The target is a putative DNA N-6-adenine-methyltransferase (Dam).

Target sequence: MNVHFSSDKQTWETPQDLFDKLNDIFNFNLDACAEHDTAKVKKYFTIDDNALIQDWIGSVWCNPPYNREQIKFIEKALNESLKHKSTVVLLIPARPETKVWQNVIFKSASQICFIKGRLKFGNSKYNAPFPSALIVFGKHIDLSEFGFCVY

Starting nanobody (numbered sequentially along the chain, as is the target): QVQLVESGGGSVQAGGSLRLSCAASGQTDSIDAMGWFRQAPGKEREGVAALNVIAGFTYYADSVKGRFTVSLDNAKNTVYLQMNSLKPEDTALYYCAAGTVTGYGGRFSFTVDYWGQGTQVTVSA

Predicted complex (target, then binder):
């Protein structure tokens, strides 16, 4: 029997100001990884929906779980962008030395932007303990206002 | 299988400090989070502090926020709990915990898969 620890006051949801700027560019129609109270888009998948088995069609925002399964969401995003000709924008830690960056992201992304500075996720007044990157599959677009971009 | 070994418990007067350690060994590459739970006599076990070992996010119970700090030494697979400004109500058996994180939308949802044996912390008035 597993004991559960949950902290409702300490969420790492997408920063709203970052999302709003990106939404002006991408006009997202799907938030692939949300909860009912953190969703940034009217249509969204929750953990009960399981984004990995869903179709990601159109213009998709994805702030995937920060756990060991994150690579599956990155691979899913690429596959959906190819299968449905979708645009998928992910917000993930900038860890370019990792296998998923070397084998998937650098090979297949249409745009990579290393976000300048450190994000403050959710309601935190403190910076995230990692640098962040924006990854776009399925559309080439200028994101240089957010940081240093690799084409 | 993951094994967790706690140390650093003891007795201290109110206002004092203690530092708990928990070393993890075994198949630790399956662990998303580590943290601390406590259980006082006659009460249910409650979460105290936790750390996402992948992303570095930290989480605290309201009763300890500002007084306790959880940290990780990745090289040693060891999580620490620095407990400052201790109060008699902090008296409990403190358990190290390790497990998995789920949840979309940035929600922290720590499911404990492995427990340590516990270390006693006693805070006298």
């Amino acid at each position: 029997m597993n004991v559960h620890f949950s902290s409702d006051k300490q969420t790492w949801e997408t920063p709203q100001d970052l999302f709003d700027k990106l939404n002006d560019i991408f006009n997202f129609n799907l938030d692939a990884c949300a909860e009912h109270d953190t969703a940034k888009v009217k249509k969204y998948f929750t953990i009960d929906d399981n984004a990995l088995i869903q179709d990601w069609i159109g213009s998709v925002w994805c702030n995937p779980p920060y756990n060991r399964e994150q690579i599956k969401f990155i691979e899913k995003a690429l596959n959906e962008s190819l299968k449905h000709k979708s645009t998928v924008v992910l917000l993930i830690p900038a860890r370019p030395e990792t296998k998923v960056w070397q084998n998937v992201i650098f090979k297949s992304a249409s745009q990579i932007c290393f976000i300048k500075g450190r994000l403050k996720f959710g309601n935190s007044k403190y910076n995230a303990p990692f640098p962040s990157a924006l990854i776009v599959f399925g559309k080439h677009i200028d994101l240089s206002e957010f940081g240093f971009c690799v084409y | 299988q993951v094994q967790l070994v706690e140390s650093g418990g003891g007795s201290v007067q109110a206002g004092g400090s203690l530092r708990l350690s928990c070393a993890a060994s075994g198949q630790t590459d399956s662990i998303d989070a580590m943290g601390w739970f406590r259980q006082a006599p006659g009460k249910e076990r409650e979460g105290v502090a936790a750390l996402n070992v992948i992303a570095g996010f930290t989480y605290y119970a309201d009763s300890v926020k500002g007084r306790f700090t959880v940290s990780l030494d990745n090289a040693k697979n060891t999580v620490y709990l620095q407990m400052n400004s201790l109060k008699p109500e902090d008296t409990a058996l403190y358990y190290c915990a390790a497990g998995t994180v789920t949840g979309y939308g940035g929600r922290f949802s720590f499911t404990v898969d492995y427990w340590g044996q516990g270390t006693q912390v006693t805070v006298s008035a």

All structures and effects on binding described here are computed predictions, not measurements.

## Mutant 1

Glutamate in place of binder Asp29 (CDR1) and leucine in place of Gly103 (CDR3) greatly reduce predicted binding. In the template, initially the starting nanobody, the Asp29 backbone hydrogen-bonds to target Arg68, and Gly103 lightly brushes target Glu35, Ile47 and Pro65. The mutant cannot be placed reliably. Leucine may crowd the CDR3 loop, although the two substitutions cannot be separated.

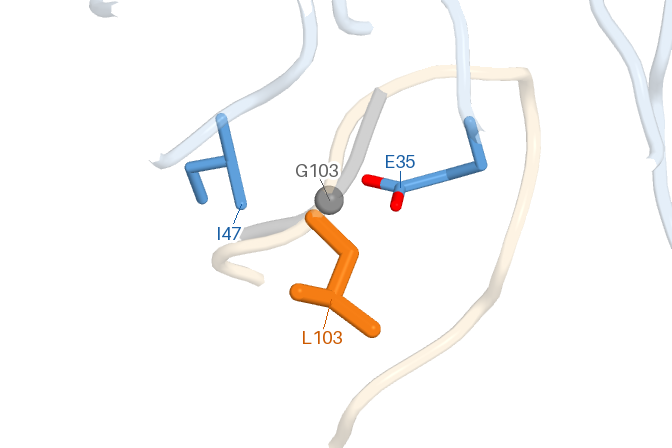
Leucine in place of Gly103 near target Glu35 and Ile47, with the old side chain gray, the new one orange and target residues blue. The close-ups each come from a single predicted structure, whose polar contacts are dashed; the text counts only contacts that most of the models share.

## Mutant 2

With arginine in place of Gly105, leucine in place of Phe110 and alanine in place of Val112, all in CDR3, predicted affinity decreases sharply. The template's Gly105 and Phe110 form backbone hydrogen bonds with target Cys33 and Phe5, respectively, and Phe110 also packs against Phe5. Val112 only grazes the target's N-terminus. No dependable pose emerges, perhaps because arginine is bulky for such a close approach and leucine lacks an aromatic face.

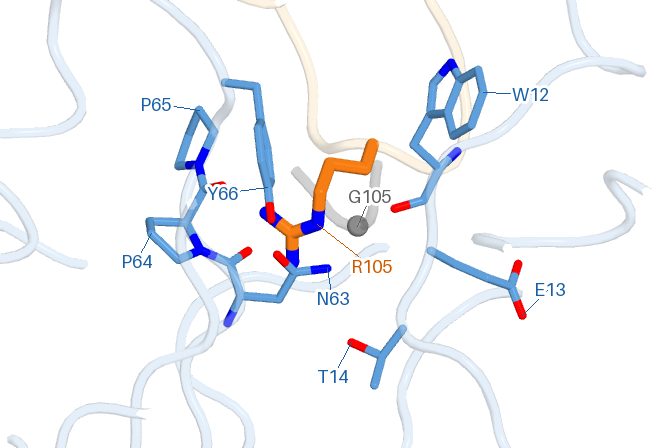
Arginine in place of Gly105, overlaid on the template's pose near target Trp12, Glu13, Asn63 and Pro65.

## Mutant 3

Lysine in place of Gly56 and isoleucine in place of Tyr59 (both CDR2), with alanine in place of Phe110, rank far worse. Gly56 lies at the margin near target Pro129, whereas Tyr59 rests on target Gln10 and Trp12. The mutant's position is uncertain. Removing two rings, including the one against target Phe5, plausibly weakens packing along the target's N-terminal segment.

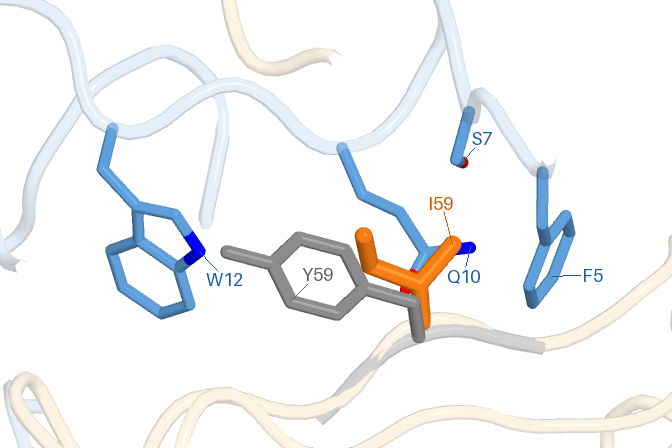
Isoleucine in place of Tyr59, overlaid on the template's pose near target Phe5, Ser7, Gln10 and Trp12.

## Mutant 4

Predicted binding is reduced by arginine in place of Ile31 and glutamine in place of Asp32 (both CDR1), with serine in place of Thr111 (CDR3). Positions 31 and 32 both lose their hydrogen bonds with target Arg68, although Gln32 packs against it. Ser111 trades packing on target Asn2 for a hydrogen bond to His4. Adding positive charge and removing negative charge probably suits the neighborhood of Arg68 poorly.

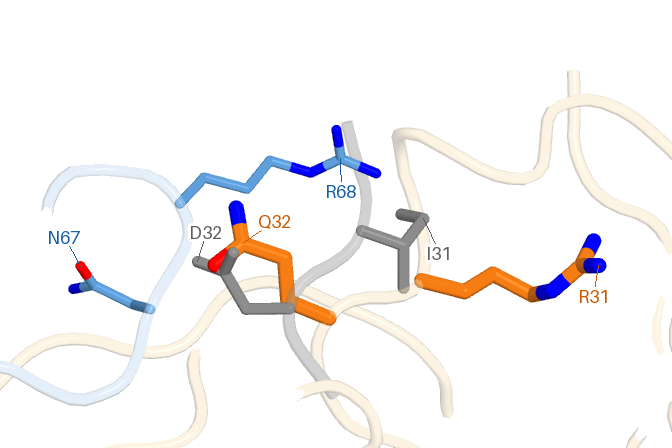
Glutamine in place of Asp32 and arginine in place of Ile31, beside target Asn67 and Arg68.

## Mutant 5

Asparagine in place of Asp32, glutamate in place of Ile54 (CDR2) and aspartate in place of Gly105 are expected to reduce affinity greatly. The template's Asp32 and Ile54 both contact target Asn67 and Arg68, while Gly105 bonds to the Cys33 backbone. No reliable complex is obtained. Lost hydrophobic packing at 54 and a charged side chain confined at 105 are both possible causes.

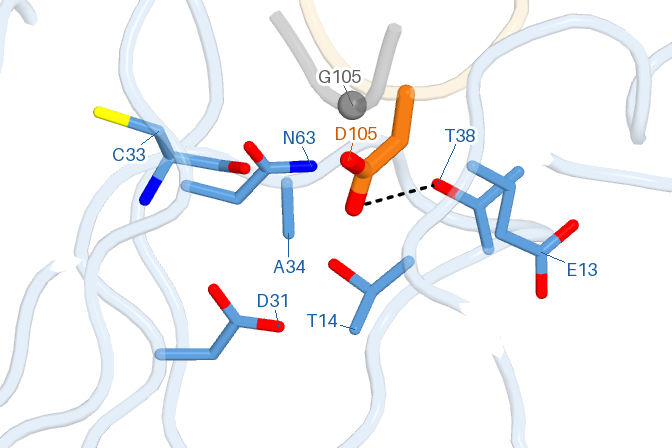
Aspartate in place of Gly105, near target Glu13, Asp31, Cys33 and Asn63.

## Mutant 6

This mutant, with phenylalanine in place of Ile31 and arginine in place of Phe57 (CDR2), ranks worse. Phe31 keeps the backbone hydrogen bond to target Arg68. Phe57 packs against target Trp12, Tyr66, Pro129 and Phe130, but arginine retains only Trp12, and binder Ala55 loses Phe130. A flexible, charged side chain appears ill suited to this cluster of rings.

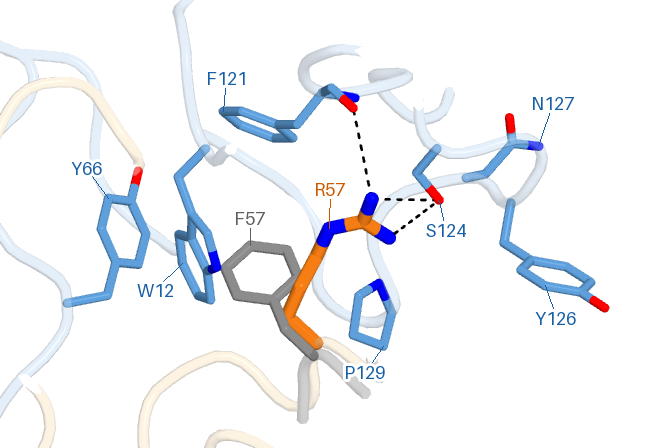
Arginine in place of Phe57, with target Trp12, Tyr66, Phe121 and Pro129.

## Mutant 7

Predicted binding is improved with methionine in place of Ile31, phenylalanine in place of Ile54 and threonine in place of Ser109 (CDR3). Phe54 keeps the packing on target Asn67 and Arg68, extends it to Tyr66 and Gln70, and adds a backbone hydrogen bond to Arg95. Met31 gives up its bond to Arg68, and Thr109 packs on target His4 instead of hydrogen-bonding to it. The broader ring at 54 is the likeliest contributor, though it is not tested alone. All three substitutions enter the template.

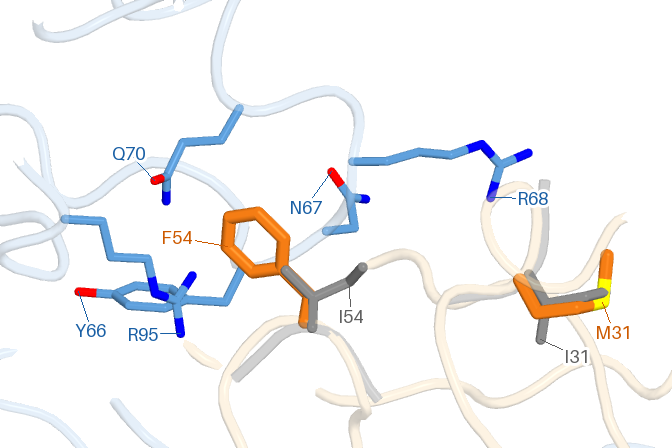
Phenylalanine in place of Ile54 and methionine in place of Ile31, with target Tyr66, Asn67, Arg68, Gln70 and Arg95.

## Mutant 8

Glutamine in place of Asp32, together with valine in place of Phe54, causes a large decrease in predicted affinity. In the current template, Asp32 forms a salt bridge with target Arg68, and Phe54 covers the adjoining surface. The pose becomes uncertain, plausibly because glutamine lacks the charge and valine the reach.

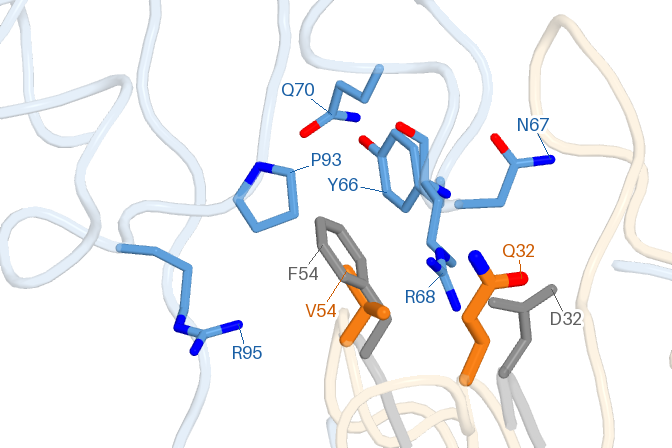
Valine in place of Phe54 and glutamine in place of Asp32, near target Tyr66, Asn67, Arg68 and Arg95.

## Mutant 9

A CDR3 carrying alanine in place of Thr102, arginine in place of Gly103 and glutamine in place of Phe110 ranks far worse. Thr102 and Gly103 make only glancing contacts around target Ile47, while Phe110 packs on target Phe5. No convincing arrangement is found. Bulk at 103 or the loss of the ring at 110 could be responsible.

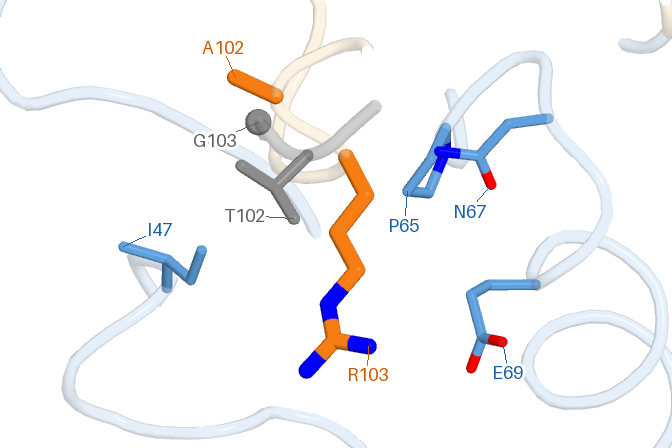
Arginine in place of Gly103 and alanine in place of Thr102, near target Ile47, Pro65 and Asn67.

## Mutant 10

With methionine in place of Phe57 and histidine in place of Tyr104 (CDR3), predicted binding is strongly reduced. Met57 preserves the contacts of phenylalanine. Tyr104 fills a largely hydrophobic pocket formed by target Cys33, Ala34, Phe45, Thr46, Ile47, Ala51, Pro65 and Phe73, and hydrogen-bonds to the Ala51 backbone. His104 gains a backbone bond to Glu35 but no longer reaches Phe45, Thr46 or Ala51. The pose shifts, and binder Asp32 and Phe110 lose hydrogen bonds. Histidine seems too short and polar for this pocket.

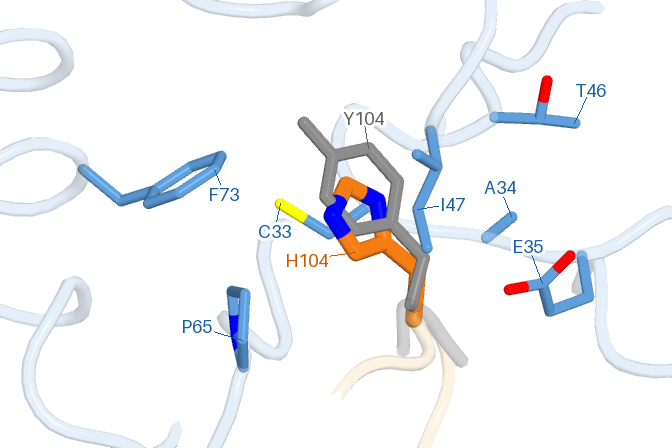
Histidine in place of Tyr104, among target Cys33, Ala34, Ile47, Pro65 and Phe73.

## Mutant 11

Predicted affinity decreases markedly with threonine in place of Gly106 and asparagine in place of Phe108, both in CDR3. Their backbone hydrogen bonds to target Trp12 and Ser7 give way to packing on Glu13 and Trp12, respectively. Binder Gly105 and Phe110 also lose their backbone pairing with the target. A branched side chain at 106 may distort the loop.

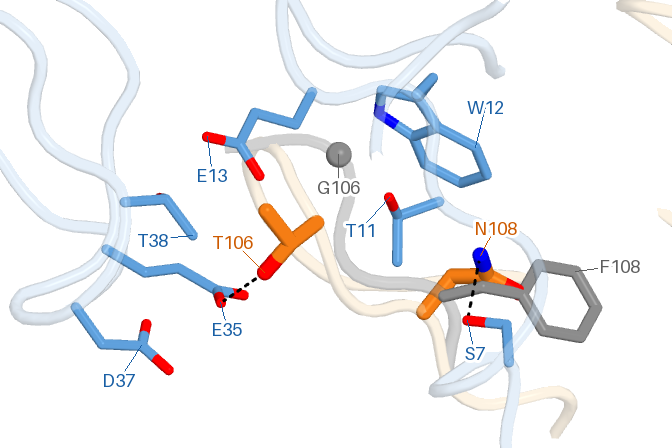
Threonine in place of Gly106 and asparagine in place of Phe108, near target Ser7, Trp12 and Glu13.

## Mutant 12

Arginine in place of Phe57, histidine in place of Phe108 and glutamine in place of Phe110 rank far worse. The original residues engage the target's ring cluster around Trp12, its Ser7 backbone and its Phe5, respectively. The mutant has no well-defined pose, possibly because so much hydrophobic surface turns polar at once.

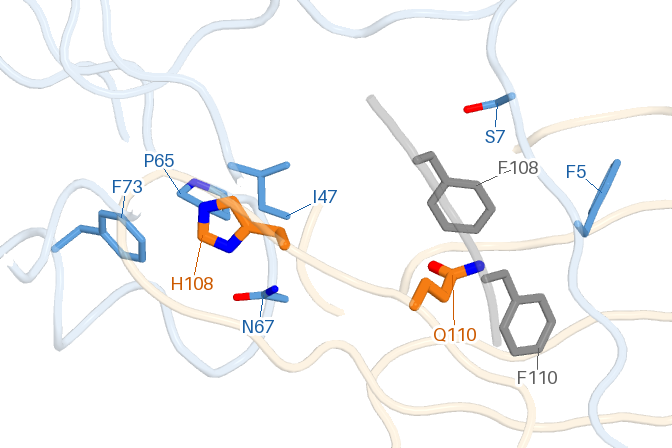
Histidine in place of Phe108 and glutamine in place of Phe110, overlaid on the template's pose with target Phe5, Ser7 and Pro65.

## Mutant 13

Combining isoleucine in place of Phe54, tyrosine in place of Phe57 and arginine in place of Tyr104 is expected to reduce affinity greatly. No trustworthy pose results. Isoleucine restores the smaller starting residue beside target Asn67, and tyrosine adds a hydroxyl at the ring cluster. Arginine is the most suspect change, since it would bring a charge into the hydrophobic pocket by target Ile47 and Phe73.

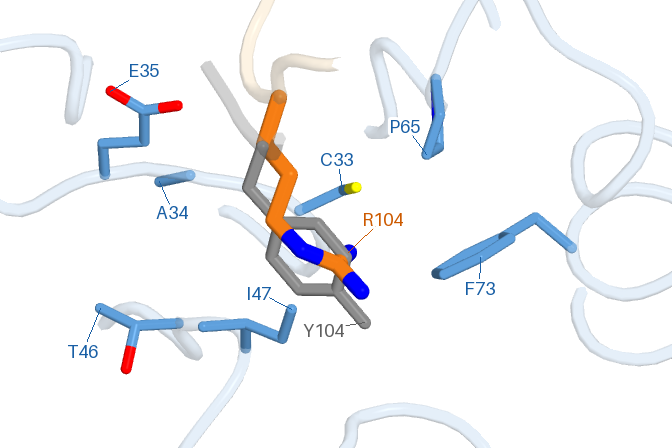
Arginine in place of Tyr104, with target Cys33, Ala34, Ile47, Pro65 and Phe73.

## Mutant 14

Aspartate in place of Tyr59 and tyrosine in place of Phe108 are expected to enhance affinity. Asp59 keeps contact with target Phe5 and Gln10 but relinquishes Ser7 and Trp12. Tyr108 exchanges a backbone bond with target Ser7 for packing on Trp12 and Pro65 and a hydrogen bond to the Tyr66 backbone. These gains may outweigh the contacts with target Val3 and Phe5 that binder Phe37, Phe110 and Trp115 lose. The pair joins the template, with the share of each unresolved.

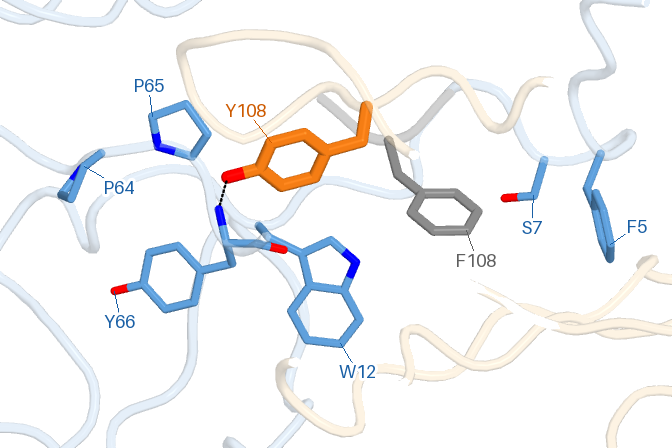
Tyrosine in place of Phe108, with target Phe5, Ser7, Trp12, Pro65 and Tyr66.

## Mutant 15

Predicted affinity increases with isoleucine in place of Val53 (CDR2), leucine in place of Gly99 (CDR3) and tyrosine in place of Phe110. Neither Ile53 nor Leu99 contacts the target consistently, so any effect they have is probably indirect. Tyr110 replaces a backbone bond to target Val3 with packing on Phe5 and Gln10. In the framework, Phe37 regains target Phe5 and Asp62 hydrogen-bonds to target Ser6, although Tyr108 loses its bond to Tyr66. A better hold on the target's N-terminal segment may explain the gain. This mutant becomes the template.

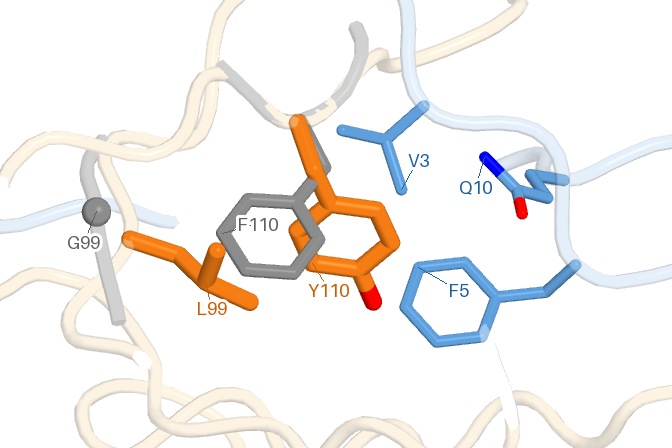
Tyrosine in place of Phe110 and leucine in place of Gly99, with target Val3, Phe5 and Gln10.

## Mutant 16

Phenylalanine in place of Tyr104, methionine in place of Gly105 and arginine in place of Gly106 sharply reduce predicted binding. Lacking the hydroxyl, Phe104 makes no hydrogen bond to target Ala51, and it loses Phe45 and Phe73. Met105 and Arg106 add contacts, including salt bridges from Arg106 to target Glu13 and Asp37, but the glycines' backbone bonds to Cys33, Thr11 and Trp12 disappear. The new contacts apparently cannot replace a closely seated loop.

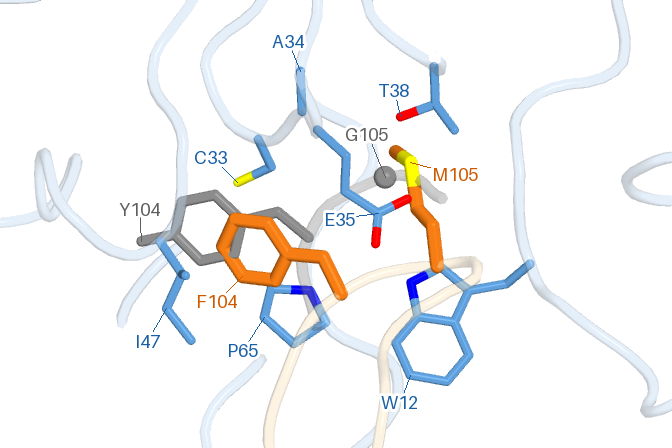
Phenylalanine in place of Tyr104 and methionine in place of Gly105, with target Trp12, Cys33, Ile47 and Pro65.

## Mutant 17

With leucine in place of Phe57 and isoleucine in place of Tyr110, the design ranks far worse. Leu57 touches target Phe130 and Pro131 but leaves Trp12, Tyr66, Phe121 and Pro129. Ile110 abandons target Phe5 for packing on Trp12 and a backbone bond with Gln10. The binder shifts, and its Asp32 loses its contact with target Asn67 and its bond to the Arg68 backbone. Branched aliphatic side chains seem poor stand-ins for these rings.

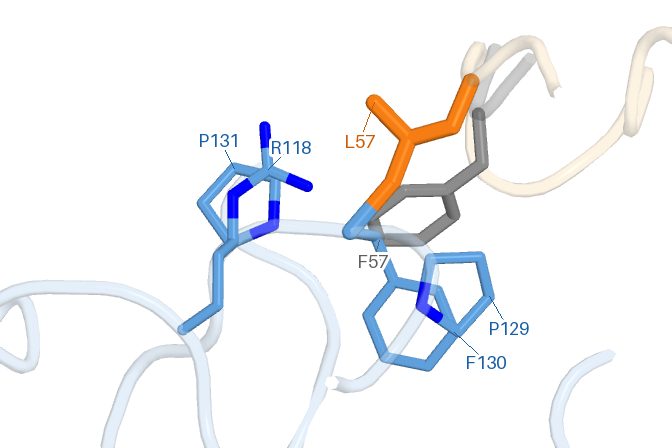
Leucine in place of Phe57, with the template overlaid on the new pose near target Pro129, Phe130 and Pro131.

## Mutant 18

Tyrosine in place of Asp59 and glycine in place of Tyr104 greatly decrease predicted affinity. The first substitution restores the starting residue beside target Phe5 and Gln10, while the second removes the side chain that fills the pocket by target Ala51. The mutant has no reliable pose. Because earlier templates are placed well with Tyr59, the empty pocket is the more probable cause.

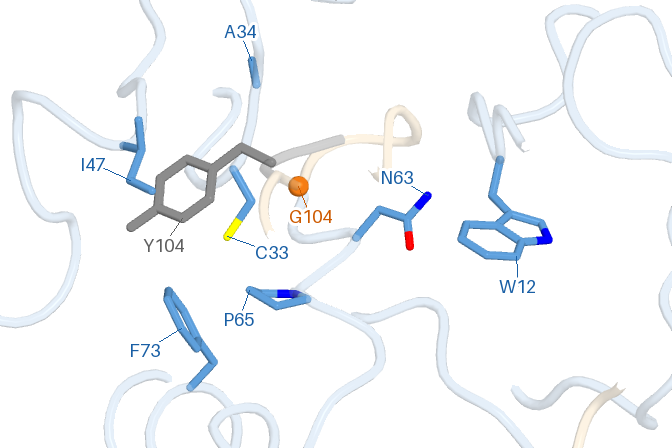
Glycine in place of Tyr104, with target Cys33, Ala34, Ile47, Pro65 and Phe73.

## Final design and target preferences

The best design is mutant 15, which carries Met31, Ile53, Phe54, Asp59, Leu99, Tyr108, Thr109 and Tyr110. It ranks far better than the starting nanobody, and its interface is predicted with confidence.

Final sequence: QVQLVESGGGSVQAGGSLRLSCAASGQTDSMDAMGWFRQAPGKEREGVAALNIFAGFTDYADSVKGRFTVSLDNAKNTVYLQMNSLKPEDTALYYCAALTVTGYGGRYTYTVDYWGQGTQVTVSA

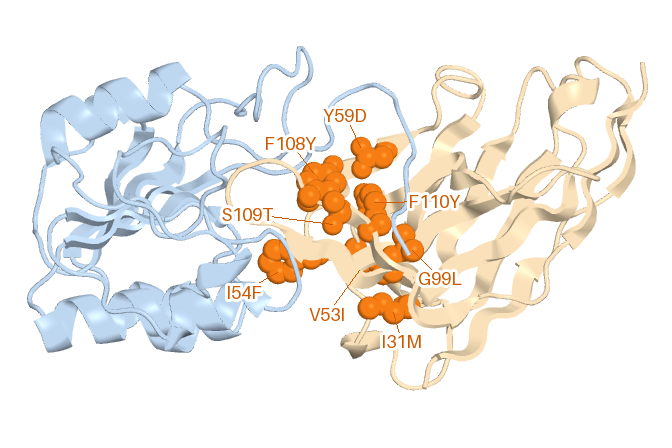
The final complex, with the target pale blue, the binder pale orange and side chains that differ from the start as orange spheres.

Because every mutant combines substitutions, preferences at single positions remain inferences. The predictions favor tyrosine at binder position 104, with its ring in the hydrophobic pocket and a hydrogen bond to target Ala51. They also favor glycines at 105 and 106, which let the backbone pair with target Cys33 and Trp12. Binder Arg107, never varied, forms salt bridges with target Glu35 and Asp37.

Aromatic side chains are favored across much of the remaining interface: phenylalanine at 54 against target Tyr66, Asn67 and Gln70, phenylalanine at 57 in the cluster around Trp12 and Phe130, and tyrosines at 108 and 110 along the segment from Phe5 to Trp12. Aspartate at 32 complements target Arg68, and position 59 accepts aspartate when accompanied by Tyr108.

The predictions argue against adding side chains at 103, 105 or 106, removing the charge at 32, replacing Tyr104, or exchanging the rings at 54, 57 and 110 for aliphatic or charged residues. New contacts that come at the expense of these anchors are not expected to improve binding.